How does a small protein take hold of a surface that mixes exposed aromatic rings, charged side chains and the open edge of a beta strand? The rings need cover, the charges need partners or water, and the strand needs backbone hydrogen bonds. That was the problem posed by our target, a bacterial WD40-like beta propeller repeat.

The target sequence: MSAAVNQGKYIAHPFVAPDESYLMWDAEKDGESTPDIYISFRQQDGSWGEAINMGDTINTPLYEQRPKVTPDGKYLFFWKGDVKTRDDGSRYVVGSPYWVDAKIIETLRPKE

The starting 86-residue minibinder: SIVYELVELVKEGGKEKEPEADEKELDKFTVIAHNIMTKFLKELDKNPKKQKKLFKKYEKILEKEFGKLDPKLTVKIKIVKEDENN

Computed backbone of the complex, before any changes:
């Protein structure tokens, strides 16, 4: 279970839910993709379940990073931005933080 | 449901330089944004009719705190209408 969470090529910015029932992070699938936001739900034995891509409502071809949820569980935060390359080859990020209804998390939660 | 976006702009009179951030700068901005916007959203939920006043209050707080990292930034809290897919 933790192996599924840790198998990504680039796994960053982990966030544990205020109620500790899920863990989110951003990761690149195979090094060429942009980071997407993933979620894993805590199982009854206390381990983390399989990583779930949070879907097209959240994840786009842009960089999605640094997921968080407000302490009351109502709002999902993430940074969404574009990566640009300067003439010298260096890279930088341009983007904005977003807060959306956290209802999508419950649509992904495994049923009983 | 309502979607909020925090729009960051450079202060200097319409110079359209894109704000640039590396990973460490993004981490710092993220902590500030999350903490302050959590308070904003909580107050807004309790007082939805004060939306305009709360936007202005928290935009000023965000600008002050972001200004410690980049004094040229201005901040607006934008409501983004998004389709509610189910």

Every structure and every outcome here was computed, and none was measured. The binder paired its first strand with the target's strand around Pro97 and Trp99, and laid a helix across the neighboring surface, from Arg66 to Tyr75. Each variant was built on the template, the best design up to that point, initially the starting sequence. Mutations always refer to the binder.

We begin in the helix with E23S, at a glutamate that formed a salt bridge with the target's Arg66. Predicted affinity was lower. Serine barely reached the arginine and the binder shifted, suggesting that the charge pair had helped position the helix.

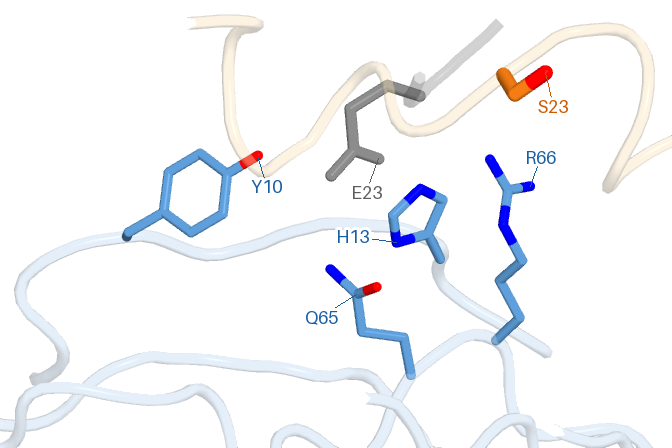
E23S near the target's Arg66, with the old side chain gray, the new one orange and target residues blue. Dashes in these pictures mark polar contacts in a single prediction; the discussion ignores those that don't recur across predictions.

Farther along the helix, L41A replaced a leucine lying against the target's Tyr75 and Trp99. This was predicted to impair binding. No reliable binding arrangement emerged, plausibly because a methyl group was too small to cover those rings.

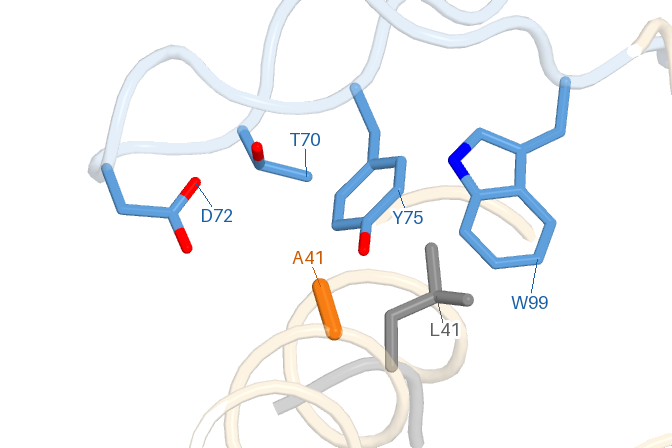
L41A with the target's Tyr75 and Trp99.

L6V came with E82Y. In the first strand, Leu6 hydrogen-bonded through its backbone to the target's Ser96 and Pro97 and rested on Pro97 and Trp99; Glu82, in a loop, had no lasting contact. The variant was inferior by the score. Valine only grazed Trp99, while the tyrosine met the target's Thr57. Loosened strand pairing was a likely cause, though the mutations were not separated.

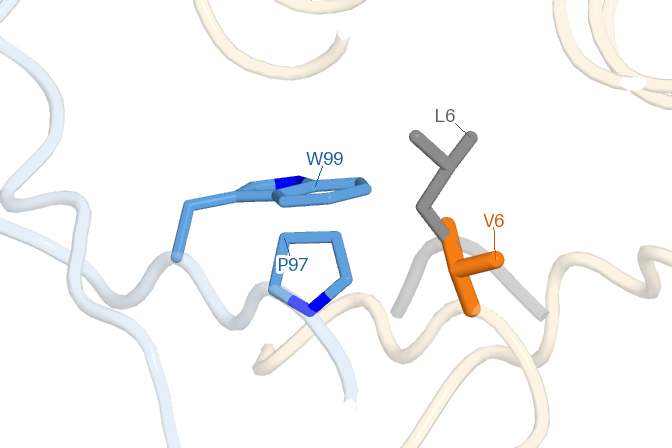
L6V with the target's Pro97 and Trp99.

L26M changed a helix leucine nestled among the target's Arg66, Trp79 and Val93. The result was expected to be a weaker binder. Methionine kept Arg66 and Trp79 but missed Val93, so leucine's branched shape probably fitted this hollow better.

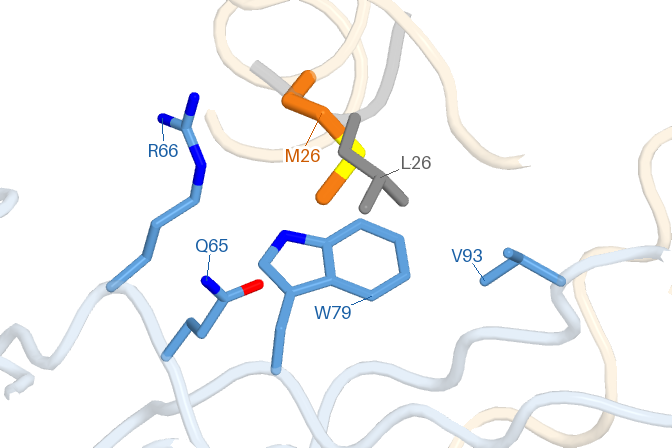
L26M among the target's Gln65, Arg66, Trp79 and Val93.

Next were L6Q, at the strand leucine on the target's Pro97 and Trp99, and T30E, at a helix threonine touching its Arg66, Lys68 and Phe77. Together they were predicted to be very harmful. The complex could not be modelled with confidence. Either mutation might have put polar atoms where shedding water was costly, despite the positive charges near position 30.

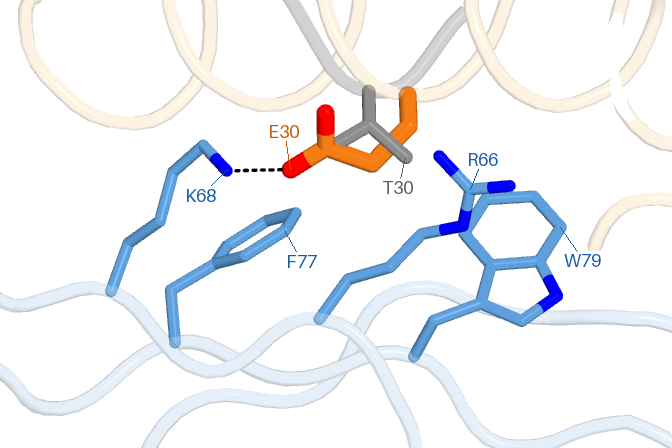
T30E with the target's Arg66, Lys68, Phe77 and Trp79.

L41F returned to the leucine against the target's Tyr75 and Trp99. It was predicted to improve binding and became the template. Phenylalanine kept both partners, presumably covering them more fully. Taken with alanine, this suggested a preference for a large nonpolar side chain.

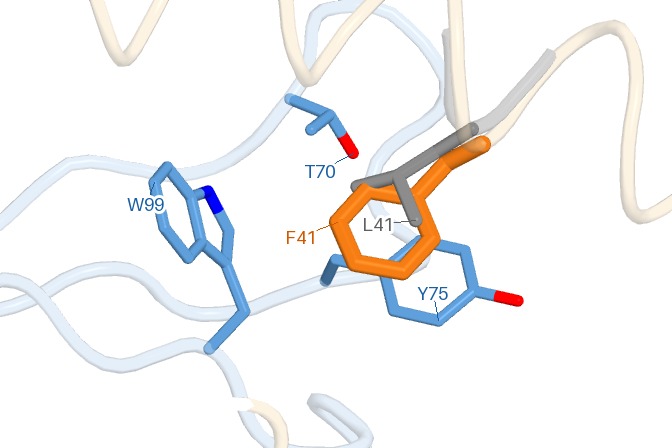
L41F with the target's Thr70, Tyr75 and Trp99.

Y4M and L26F were then combined. The strand residue Tyr4 shared a backbone hydrogen bond with the target's Trp99, and Leu26 touched its Arg66, Trp79 and Val93. Predicted affinity was far lower. Methionine preserved the backbone bond, but phenylalanine retained only Arg66, and the binder moved. A poor fit at position 26 seemed likely, although Y4M could have contributed.

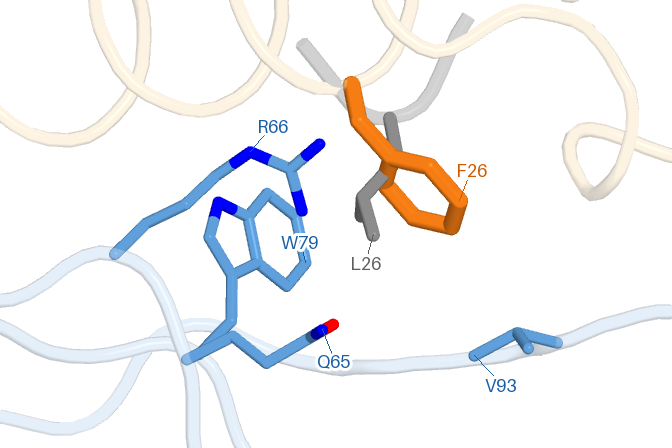
L26F among the target's Gln65, Arg66, Trp79 and Val93.

E5Q and E20Q each removed a charge. Glu5, in the strand, hydrogen-bonded to the target's Ser96 and Tyr98; Glu20, in a loop, paired with its Arg86 and leaned on Tyr92. The pair was predicted to be harmless but offered no gain, so the template stayed. Gln5 kept the hydrogen bonds, as an amide can. Gln20 kept Tyr92 and gave up the salt bridge, which was apparently dispensable.

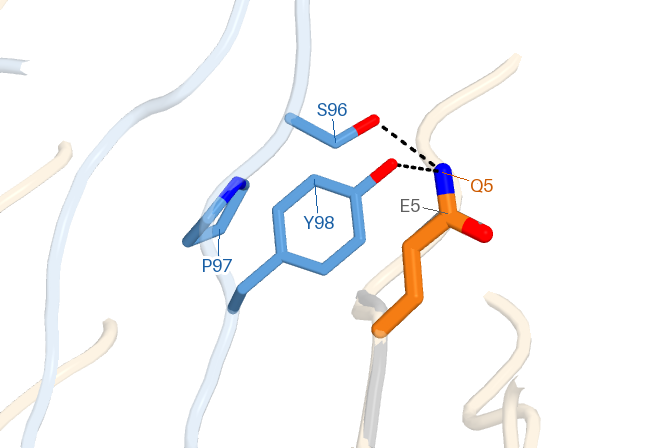
E5Q with the target's Ser96, Pro97 and Tyr98.

E18D accompanied T38V. Glu18, in the second strand, now lay against the target's Val94, and the helix residue Thr38 against its Thr70 and Pro71. By the score, this variant was inferior. Valine kept threonine's partners, whereas the shorter aspartate lost steady contact. Reduced reach may have been responsible, but so may the missing hydroxyl.

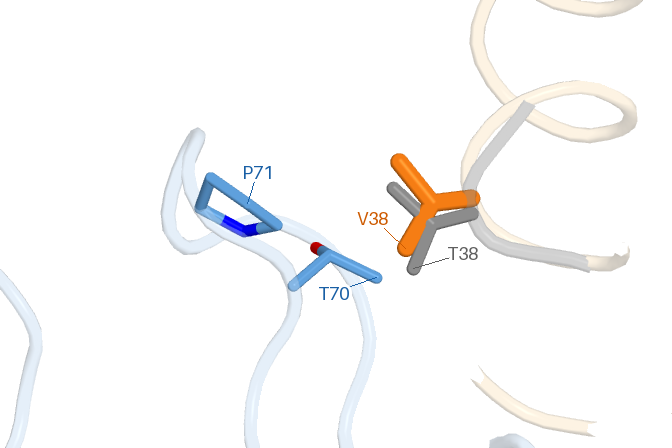
T38V with the target's Thr70 and Pro71.

E5Q appeared again, this time with P19L. Glu5 hydrogen-bonded to the target's Ser96 and Tyr98, while the loop residue Pro19 only brushed its Val93 and Val94. This was expected to be a stronger binder, and both mutations entered the template. Gln5 behaved as before. Leu19 reached the target's Trp79 and made a backbone hydrogen bond with Gly95; unlike proline, leucine has a backbone NH to donate. That made P19L the likelier contributor, though it was never tried alone.

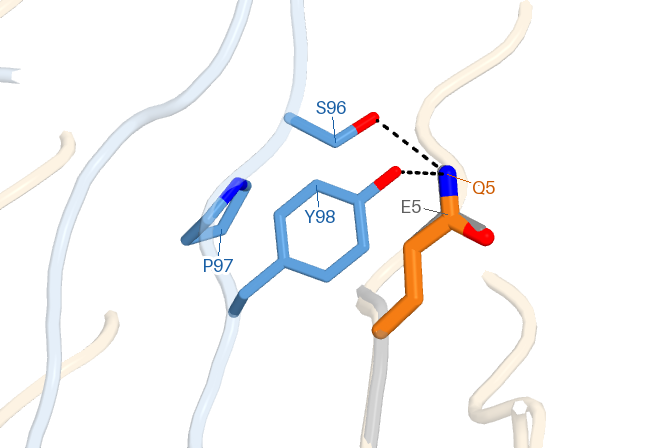
E5Q beside the target's strand residues Ser96, Pro97 and Tyr98.

E8K and E18F changed both strands: Glu8 had no steady partner, and Glu18 touched the target's Val94. They were predicted to impair binding severely. Lysine found no partner either, phenylalanine lay on the target's Gly95 instead, and the binder's Gln5 stopped packing against Ser96. These modest changes did not explain so large a drop.

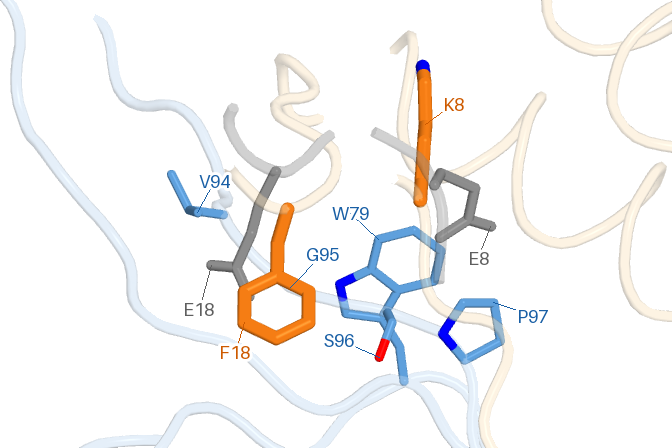
E18F and E8K with the target's Trp79 and its strand from Val94 to Pro97.

M37W substituted a helix methionine resting on the target's Trp99. The mutation was predicted to be harmful. The new ring still touched Trp99, but the binder's Ala33 moved from Trp99 to Phe77, and its His34 left Thr70. The bulk probably disturbed the seating of the helix.

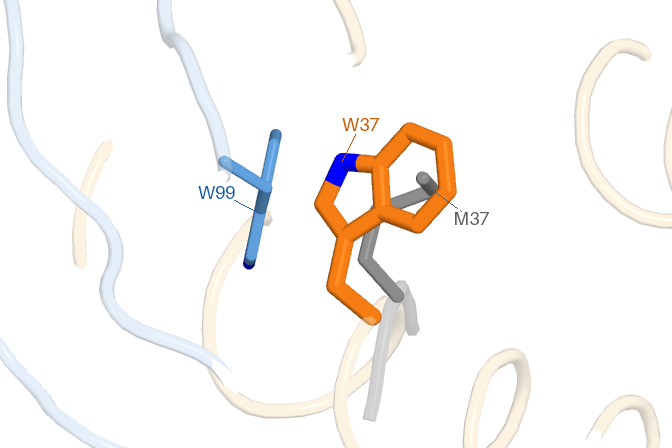
M37W with the target's Trp99.

E20Q was then tried alone, with the loop glutamate now against the target's Val94. Predicted affinity was essentially unchanged, and the template was kept. Glutamine touched both Tyr92 and Val94, while the binder's Leu19 lost its bond to Gly95. The charge seemed to matter little.

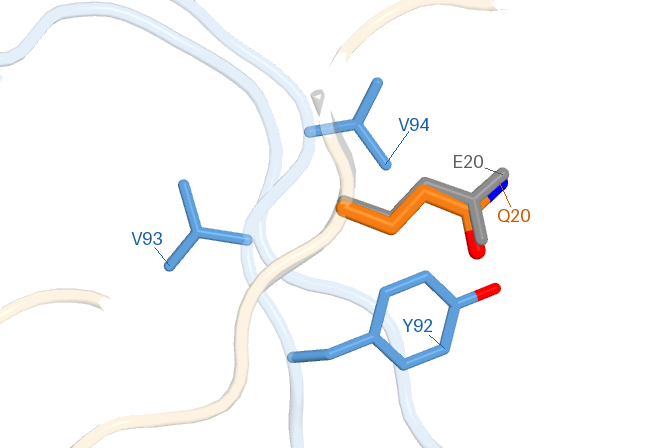
E20Q with the target's Tyr92, Val93 and Val94.

E8L was paired with H34F. Glu8 still lacked a steady contact, and His34, in the helix, lay against the target's Lys68 and Thr70. The variant was superior by the score, and both mutations were carried forward. Leu8 settled on the target's Trp79 and Pro97, while Phe34 kept histidine's partners and added Val69 and Phe77. Both plausibly buried more nonpolar surface, but their shares could not be separated.

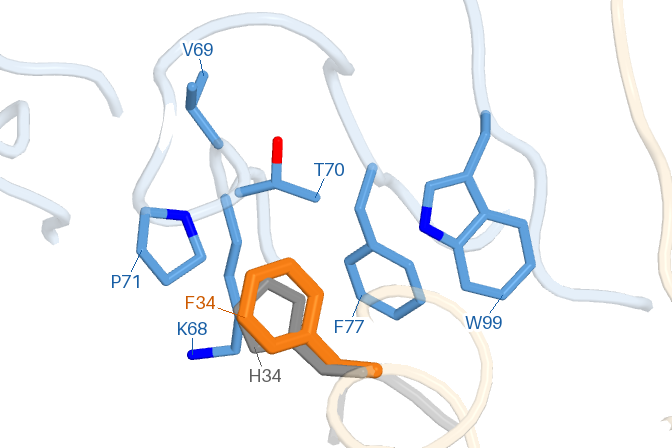
H34F with the target's loop from Lys68 to Pro71, Phe77 and Trp99.

I2N came with E20Q. Near the chain's start, Ile2 skimmed the target's Trp99, Val100 and Asp101; Glu20 now rested on its Tyr92. The mutations were predicted to be neutral and were not kept. Each new residue made the same contacts as the old, and although the binder's Ser1 gained a hydrogen bond to Asp101, these peripheral positions appeared tolerant.

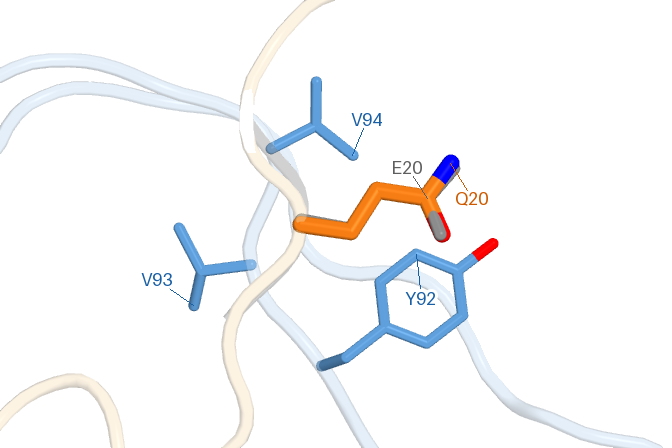
E20Q beside the target's strand from Tyr92 to Val94.

A21L enlarged a loop alanine whose backbone hydrogen-bonded to the target's Val93. It was predicted to be harmless, without benefit, and the template stood. Leucine kept the bond and reached Trp79, but the binder's Leu8 lost Pro97, perhaps cancelling the gain.

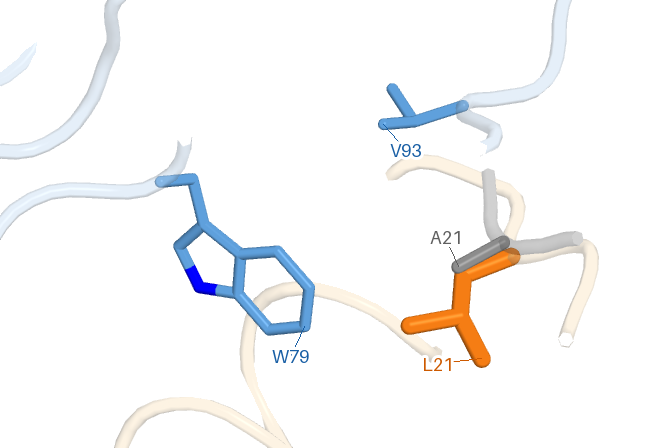
A21L with the target's Trp79 and Val93.

The best design overall therefore carried E5Q, E8L, P19L, H34F and L41F. It was far superior to the start by the score, and its interface was modelled confidently, although Leu19's earlier contacts were no longer evident.

Its sequence: SIVYQLVLLVKEGGKEKELEADEKELDKFTVIAFNIMTKFFKELDKNPKKQKKLFKKYEKILEKEFGKLDPKLTVKIKIVKEDENN

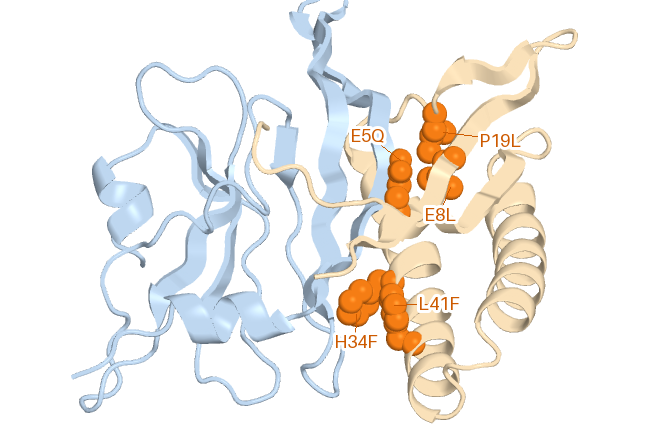
The final complex, with the target pale blue, the binder pale orange and the mutated side chains as orange spheres.

So what did this target want? The predictions favored a paired strand edge beside well-fitted nonpolar cover. Binder positions 4, 6 and 21 supplied backbone hydrogen bonds to the target's Trp99, Pro97 and Val93, and position 5 accepted glutamate or glutamine for bonding to Ser96 and Tyr98. Phenylalanine at 41 suited Tyr75 and Trp99. Phenylalanine at 34 and leucines at 8 and 19 were also favored, though only as parts of paired mutations.

Elsewhere, fit counted for more than size. The predictions preferred leucine at 26, methionine at 37, and glutamate at 23 facing the target's Arg66, while positions 2, 20 and 21 tolerated the side chains tried. They argued against alanine at 41, serine at 23, methionine at 26 and tryptophan at 37. With less certainty, because those mutations came in pairs, they also argued against phenylalanine at 26 and against replacing Leu6, Glu18 or Thr30.